Engineer: The target is a bacterial antitoxin-domain protein of the AbiEi family, from a type IV toxin-antitoxin system, and the binder is an antibody Fv.

Target: MNFYGIEEHQIEGVTVRVYCLAKTIADCFKFRNKIGLDVAIEALRDCWREQRCTMDEIWHYAKICRVQNVIRPYLESLE

Starting design: VH: EVQLVESGGGLVQPGGSLRLSCAASGFDFDDYAMSWVRQAPGKGLEWVSVIYQDGFTYYADSVKGRFTISRHNSKNTLYLQMNSLRAEDTAVYYCARLFPGDAVWGQGTTVTVSS VL: DIVMTQSPSFLSASVGDRVTITCRASQGSSANYRAWYQQKPGKAPKLLIYAASTLQSGVPSRFSGSGSGTEFTLTISSLQPEDFATYYCQQRDKKDIRTFGQGTKLEIK

Folding the sequences together gives this model.
Amino acid sequence: MNFYGIEEHQIEGVTVRVYCLAKTIADCFKFRNKIGLDVAIEALRDCWREQRCTMDEIWHYAKICRVQNVIRPYLESLE
Amino acid sequence: EVQLVESGGGLVQPGGSLRLSCAASGFDFDDYAMSWVRQAPGKGLEWVSVIYQDGFTYYADSVKGRFTISRHNSKNTLYLQMNSLRAEDTAVYYCARLFPGDAVWGQGTTVTVSS
Amino acid sequence: DIVMTQSPSFLSASVGDRVTITCRASQGSSANYRAWYQQKPGKAPKLLIYAASTLQSGVPSRFSGSGSGTEFTLTISSLQPEDFATYYCQQRDKKDIRTFGQGTKLEIK
């Protein structure tokens, strides 16, 4: 799992930049039982503190990953 | 095809109320935060409010306490309830999905606040 | 509240010119919170650039964005007739409040 990376992929001769930090945060909450809830919370707080994700992106991927109810208290407490 | 269609604009007196609606289609509405942005005649864009998927909201200071953004996810509809309207609220009101890299705007609906 | 000031407010240029529009914020934010919009008369705004420098899909490569801290720019490397429009910068703050600049009207000679 790469919380803060930018990845480039080659697909049929085209370079595709894949940068999905907000999805990585959502995945941390999805897999919280393996990596620890405290790890997921700190990853979210670091991302927010450094202004690397927008709130739109975090909510979007949290909904898609079906962790919106788990992440909500921590999103609502940011700042 | 992704579309946002606003309605409910009109002429209203100062101190009056008006409710705007925005019908969304062509995307999973409940996966996105939604915003209202307004533009006074001959002026620039002014962001008004956002509502997130779970109902969490933010407002511009100029409308806080007077406007209420809401959404009905099963109807794919965004709303803006505008109370205590003032002349400076006269604008075209756009419904917008302001997601980074994937923004969508409606055509706007006009609100005129005048005696 | 963040105040966003664009310069110039009006710009007249010829086809083929390089055009730069600057936006200055009263409080800085990261590149990830910055965008540029184009608006033609009678139409809704169109996203050009997000995350300060990333081109929106379908936007011509003559558009580019840069900048850091409190100042960021939009550049059109070779102005085309269809670029006649008003341009707005936009920034989010840490409280997720969004602010637009006052706009730059670009007129082509």

How does it sit?

Analyst: Every structure and outcome here is computed, and nothing said about binding has been tested experimentally. Numbering is sequential along each chain; binder residues carry VH or VL, and the rest are the target's.

VH covers a helical face: VH Phe99 lies against Asp56, Glu57 and His60, VH Tyr52 against Met55, Asp56 and Trp59, and VH aspartates pair with Lys63 and Arg72. VL holds the neighboring loop, Gln51 to Thr54, and offers two arginines to Asp56.

Engineer: The first trial is VH Tyr58→Arg, in CDR-H2, where the tyrosine has no lasting target contact. What happens?

Analyst: Predicted affinity rises, and this becomes the incumbent, the best design so far. The arginine only grazes Glu79, so the gain may come from loose charge attraction.

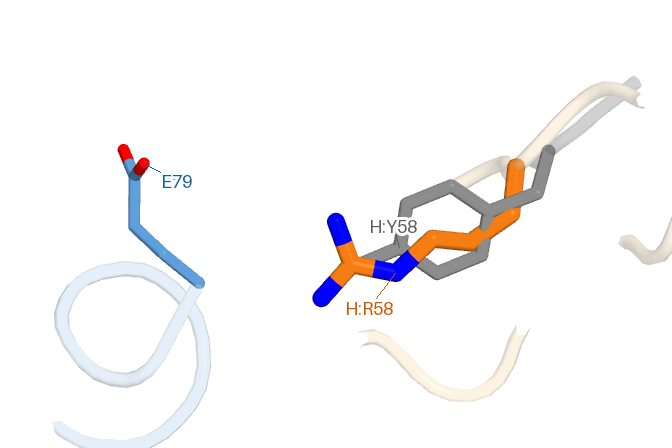
VH Tyr58→Arg beside Glu79, with the old side chain gray, the new one orange and target residues blue. Throughout, dashed lines are the polar contacts of just the one model drawn; the description keeps to bonds found in a majority of the models.

Engineer: And VL Lys94→Arg, in CDR-L3? The lysine's backbone hydrogen-bonds to Trp48.

Analyst: The score is about level, so the incumbent stays. The arginine rests against Gln51 without the Trp48 bond, perhaps an even trade.

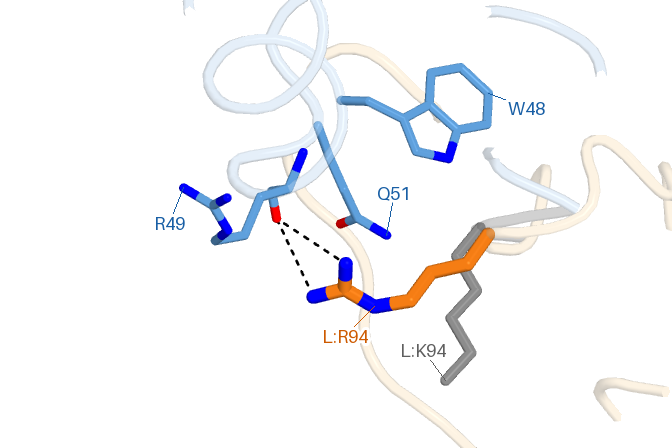
VL Lys94→Arg with Trp48, Arg49 and Gln51.

Engineer: Next come VH Tyr32→Lys, VL Tyr33→Arg and VL Lys94→Tyr together. The old residues touch, respectively, His60; Gln51, Cys53 and Thr54; and Trp48.

Analyst: The calculation strongly disfavors the set and finds no reliable binding pose. Disturbing three contact points may be too much, but no single mutation can be blamed.

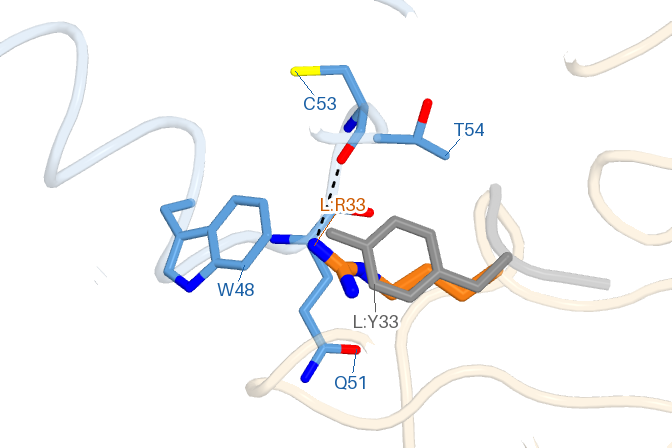
VL Tyr33→Arg with Trp48, Gln51, Cys53 and Thr54.

Engineer: What about VH Asp30→Trp, VL Ser30→Tyr and VL Arg92→Met? The aspartate brushes Lys63, the serine hydrogen-bonds to Gln51, and the arginine touches Thr54 and pairs with Asp56.

Analyst: Predicted affinity falls sharply, and the Fv cannot be placed with confidence. Added bulk or lost polar bonds could be responsible; the trial doesn't separate them.

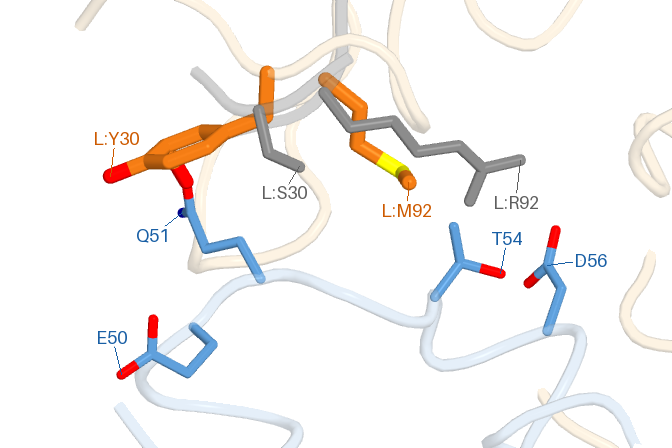
VL Ser30→Tyr and VL Arg92→Met with Glu50, Gln51, Thr54 and Asp56.

Engineer: Now VH Asp54→Asn, VL Ser30→Asn and VL Lys94→Arg. The aspartate lies on Trp59 and pairs with Arg72, the serine bonds to Gln51, and the lysine to Trp48.

Analyst: This design is superior by the score, and all three mutations carry forward. VH Asn54 keeps Trp59 but loses the salt bridge, and VL Asn30 bonds to the Gln51 backbone. VL Arg94 lies against Trp48 and Gln51, bonding to the backbones of Trp48 and Met55. That grip may help, but the arginine alone changed little earlier, so credit belongs to the combination.

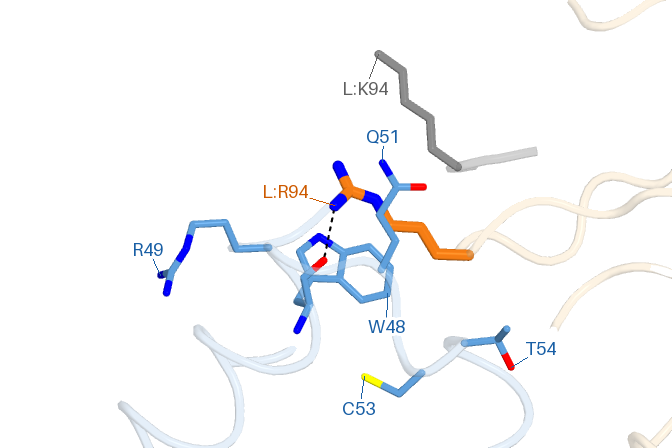
VL Lys94→Arg with Trp48, Gln51 and Thr54, the old binder laid onto the new pose.

Engineer: Its neighbor rests on Trp48. How does VL Lys95→Asn fare?

Analyst: It is far inferior by the score. Asparagine only skims Trp48 and Met55. Lysine's long, positively tipped chain probably suits the tryptophan ring in a way a short amide cannot.

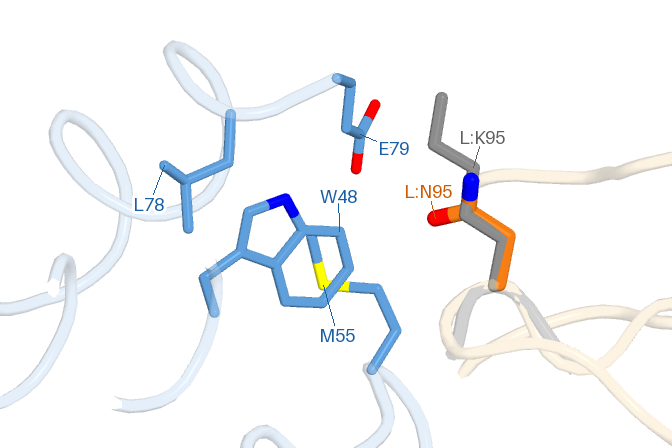
VL Lys95→Asn with Trp48, Met55, Leu78 and Glu79.

Engineer: VH Tyr52→Leu changes the CDR-H2 residue lying against Met55, Asp56 and Trp59. What follows?

Analyst: Predicted affinity rises greatly, giving a new incumbent. Leucine touches only Met55, but the VH Ala33 backbone now bonds to Asp56, and VH Gln53 to that residue's backbone. The smaller side chain seems to keep a hydrophobic contact while letting its neighbors settle closer.

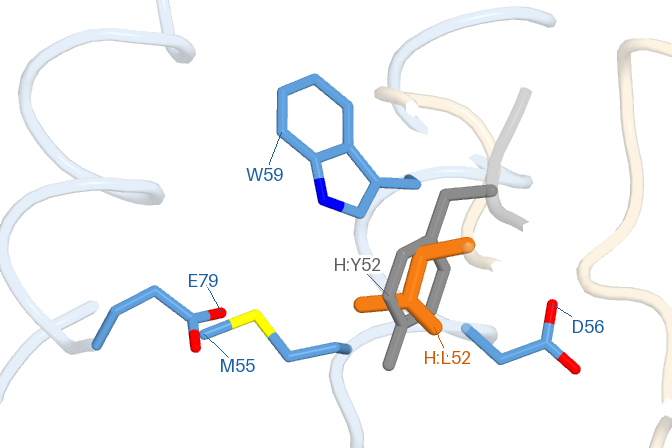
VH Tyr52→Leu with Met55, Asp56, Trp59 and Glu79.

Engineer: And VH Asn54→Arg? The asparagine now touches Trp59 and hydrogen-bonds to Glu76.

Analyst: The calculation disfavors it. Arginine keeps Trp59 and forms a salt bridge with Glu76, but also presses against Arg72. Repulsion between the positive charges plausibly outweighs the new pair.

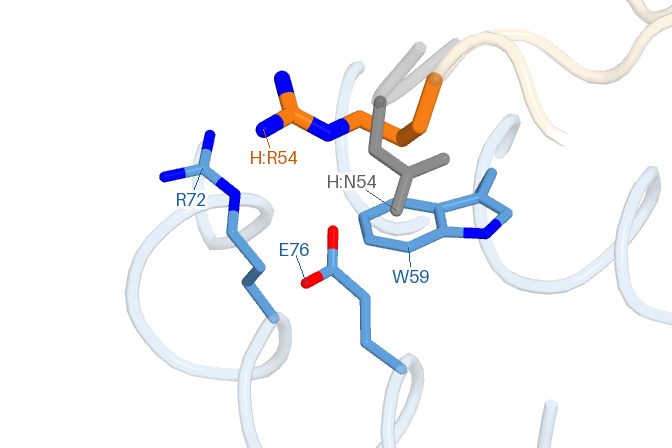
VH Asn54→Arg with Trp59, Arg72 and Glu76.

Engineer: At this point VL Arg92 bonds to Thr54 and pairs with Glu57. What does VL Arg92→Tyr do?

Analyst: Predicted affinity hardly moves, and the incumbent stands. Tyrosine still leans on Thr54, while VL Tyr33 gains contact with Gln51. The salt bridge appears dispensable, or is compensated.

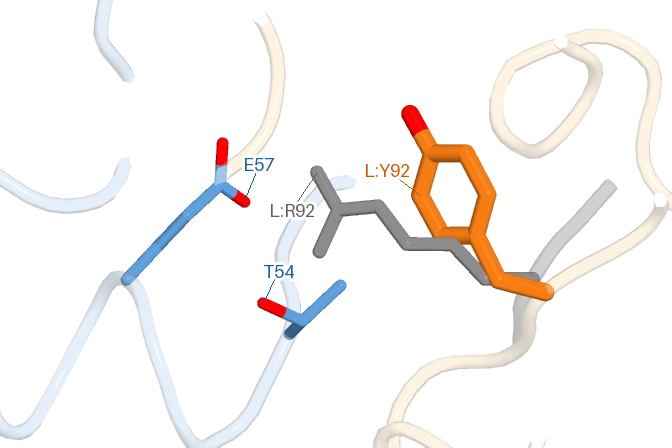
VL Arg92→Tyr with Thr54 and Glu57.

Engineer: Then there is the reversal, VL Arg94→Lys. The arginine touches Trp48, Gln51 and Met55.

Analyst: Predicted affinity falls. Lysine makes the same contacts, so they don't explain the loss. Arginine does contribute in this design, though the swap was neutral earlier, which suggests its value depends on its surroundings.

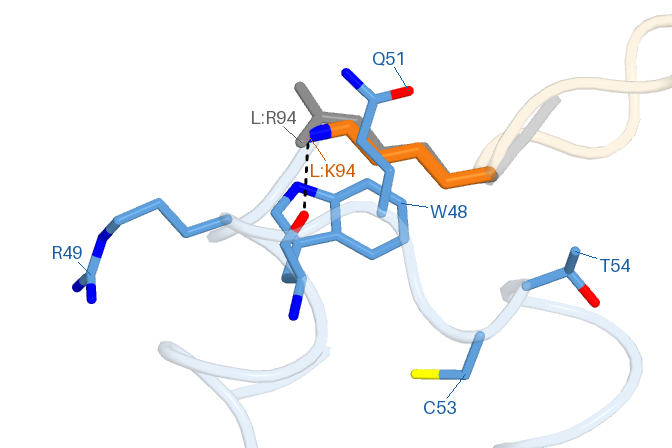
VL Arg94→Lys with Trp48, Arg49, Gln51 and Thr54.

Engineer: What of VH Phe99→Arg, in CDR-H3? The ring lies across Asp56, Glu57, His60 and Tyr61.

Analyst: It is heavily disfavored by the calculation. Arginine pairs with Asp56 and bonds to His60 but gives up Glu57 and Tyr61, while VH Tyr32 and VH Pro100 lose their contacts. Despite its acids, this patch seems to need a broad ring more than an opposite charge.

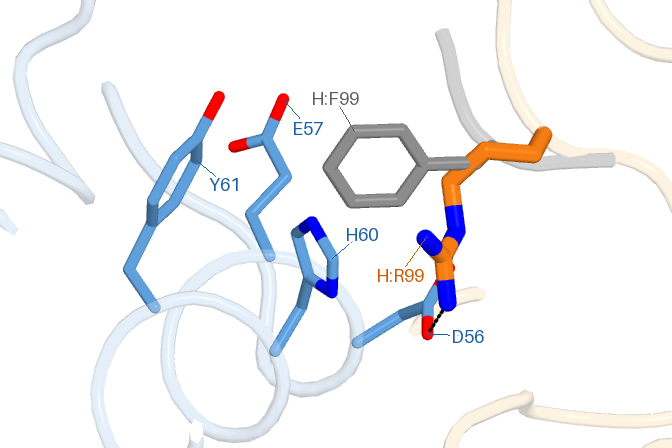
VH Phe99→Arg with Asp56, Glu57, His60 and Tyr61.

Engineer: Consider VH Phe56→Ser, VL Tyr33→Arg and VL Arg92→Thr. The phenylalanine touches Glu76 and Glu79, the tyrosine Arg52 through Thr54 plus Glu57, and the arginine Thr54 and Glu57.

Analyst: By the score it is roughly a tie, so nothing is kept. Serine and threonine make only faint contact, but VL Arg33 bonds to the Arg52 backbone and takes over the Glu57 salt bridge. Losses and gains may cancel.

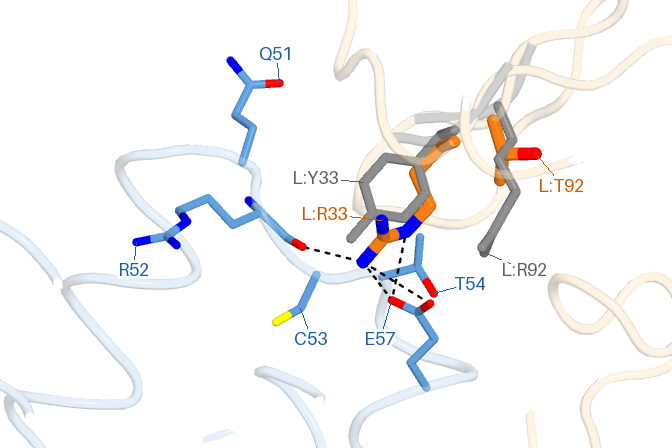
VL Tyr33→Arg and VL Arg92→Thr with Arg52, Cys53, Thr54 and Glu57.

Engineer: How about VH Pro100→Tyr, where the proline rests on Glu57?

Analyst: The calculation has no clear preference, and proline stays. Tyrosine also rests on Glu57, while VL loses hydrogen bonds to Cys53 and Thr54. The extra bulk apparently fits but adds little.

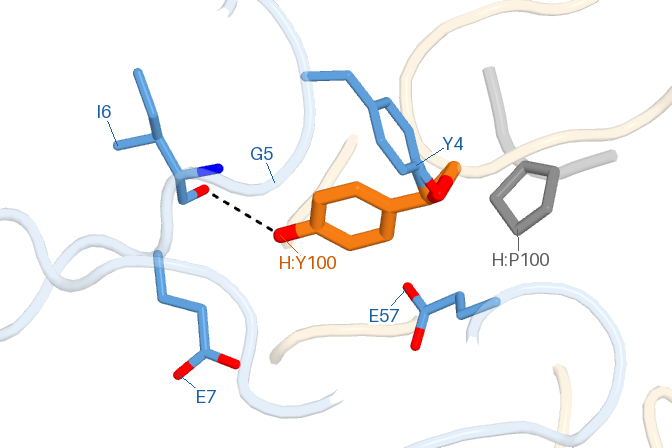
VH Pro100→Tyr with Glu57 and the stretch from Tyr4 to Glu7.

Engineer: VL Asn32, in CDR-L1, no longer has a consistent target contact. What comes of VL Asn32→Phe?

Analyst: Predicted affinity falls steeply. The ring reaches Val18, which doesn't account for the drop. One guess is that a large hydrophobic group disturbs the shape of CDR-L1.

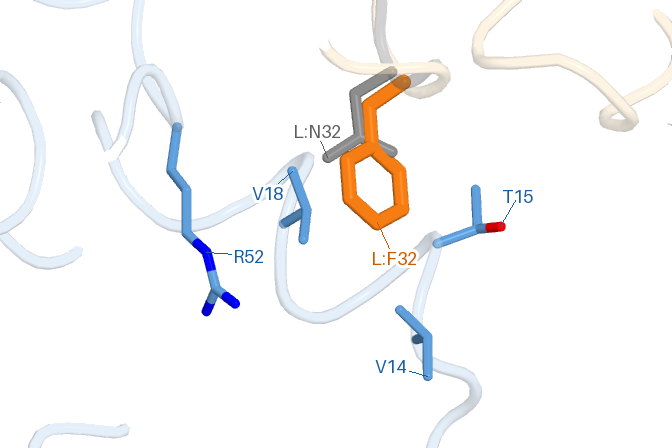
VL Asn32→Phe with Val14, Thr15, Val18 and Arg52.

Engineer: Take VH Tyr32→Arg, VL Asn30→Thr and VL Arg94→His together. The tyrosine lies on His60, the asparagine bonds to Gln51, and the arginine contacts Trp48, Gln51 and Met55.

Analyst: The result is inferior by the score. VH Arg32 and VL Thr30 barely reach the target, and VL His94 stays against Trp48 and Gln51 without the bonds to the target backbone. Those losses probably matter, though their shares are unknown.

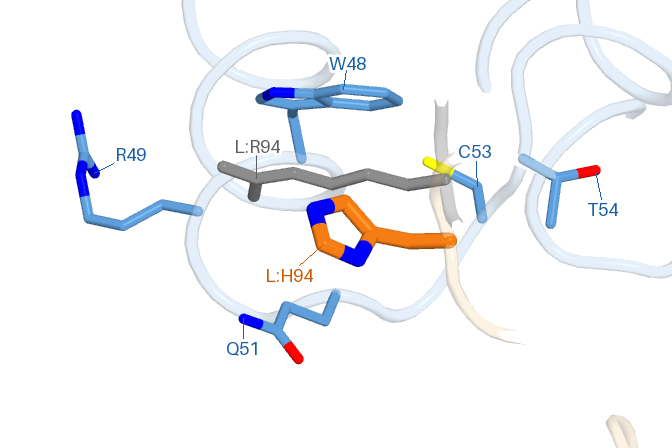
VL Arg94→His with Trp48, Arg49, Gln51 and Thr54.

Engineer: And VH Phe99→Gln, replacing that ring on Asp56, Glu57, His60 and Tyr61?

Analyst: There is a large fall in predicted affinity. Glutamine just grazes His60, and the bonds from VH Ala33 to Asp56 and VH Asn54 to Glu76 disappear. With both charged and neutral polar replacements faring badly, the ring likely supports the surrounding interface too.

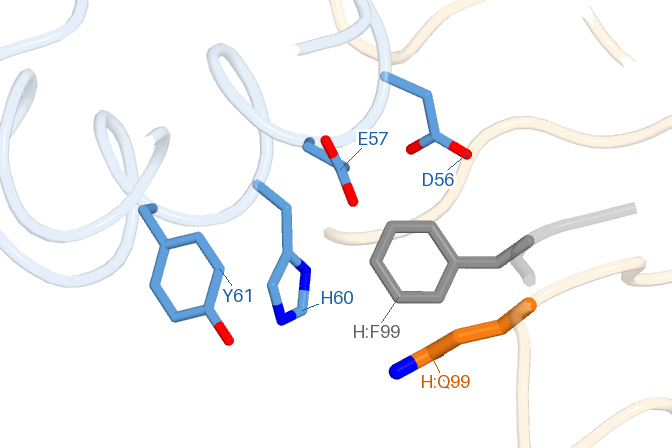
VH Phe99→Gln with Asp56, Glu57, His60 and Tyr61.

Engineer: What about VL Asn32→Thr, VL Tyr33→Arg and VL Arg92→Ile? The asparagine has no steady partner, the tyrosine holds Arg52 through Thr54 and Glu57, and the arginine Thr54 and Glu57.

Analyst: Predicted affinity is essentially unchanged, and the incumbent remains. Threonine has no steady partner either, and isoleucine brushes Thr54. VL Arg33 again bonds to the Arg52 backbone and pairs with Glu57, suggesting that either position can serve that glutamate.

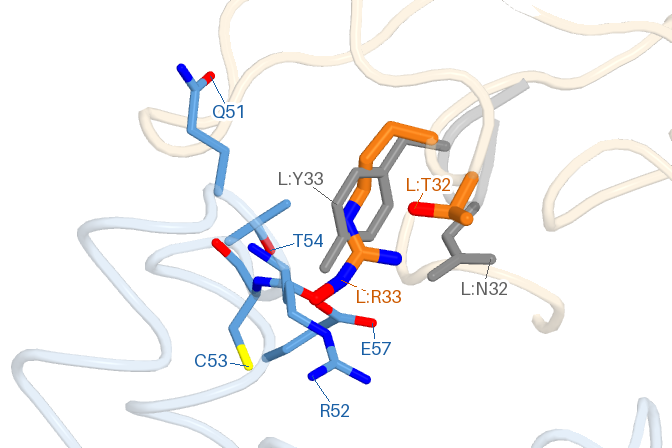
VL Tyr33→Arg and VL Asn32→Thr with Gln51, Arg52, Thr54 and Glu57.

Engineer: Which design is best overall?

Analyst: The one carrying VH Tyr52→Leu, VH Asp54→Asn, VH Tyr58→Arg, VL Ser30→Asn and VL Lys94→Arg. It is far superior to the start by the score, with a confidently predicted interface in which VH Arg58 forms a salt bridge with Glu79.

Final design: VH: EVQLVESGGGLVQPGGSLRLSCAASGFDFDDYAMSWVRQAPGKGLEWVSVILQNGFTRYADSVKGRFTISRHNSKNTLYLQMNSLRAEDTAVYYCARLFPGDAVWGQGTTVTVSS VL: DIVMTQSPSFLSASVGDRVTITCRASQGSNANYRAWYQQKPGKAPKLLIYAASTLQSGVPSRFSGSGSGTEFTLTISSLQPEDFATYYCQQRDRKDIRTFGQGTKLEIK

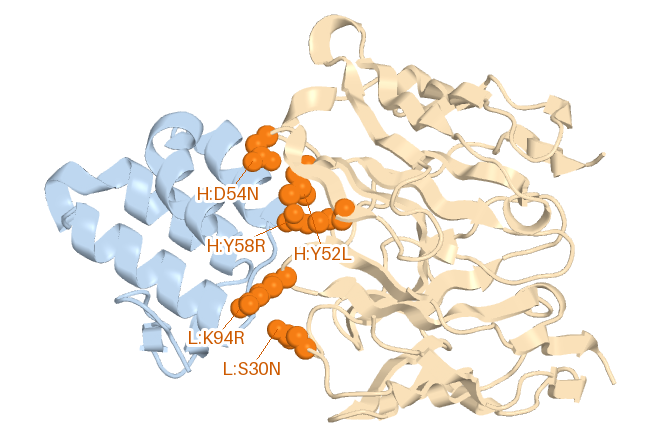
The whole final complex, with the target pale blue, the binder pale orange and side chains that differ from the start as orange spheres.

Engineer: So what does this target want from a binder?

Analyst: The predictions favor an aromatic ring at VH 99 across Asp56, Glu57, His60 and Tyr61, and a compact hydrophobic residue at VH 52 on Met55, leaving room for hydrogen bonds to Asp56. Around Trp48 they favor long, positive side chains, VL Arg94 and VL Lys95. Arginine suits VH 58 near Glu79, while neutral asparagine serves at VH 54, beside Arg72 and Glu76.

The best design also holds the Gln51 to Thr54 loop by backbone hydrogen bonds from VL Asn30 and VL Tyr33. VL 92 and VH 100 tolerate change without predicted gain. The calculation argues against polar replacements at VH 99, a short amide at VL 95, a bulky ring at VL 32, and positive charge next to Arg72. A new salt bridge is no predicted advantage when it costs packing or brings like charges together.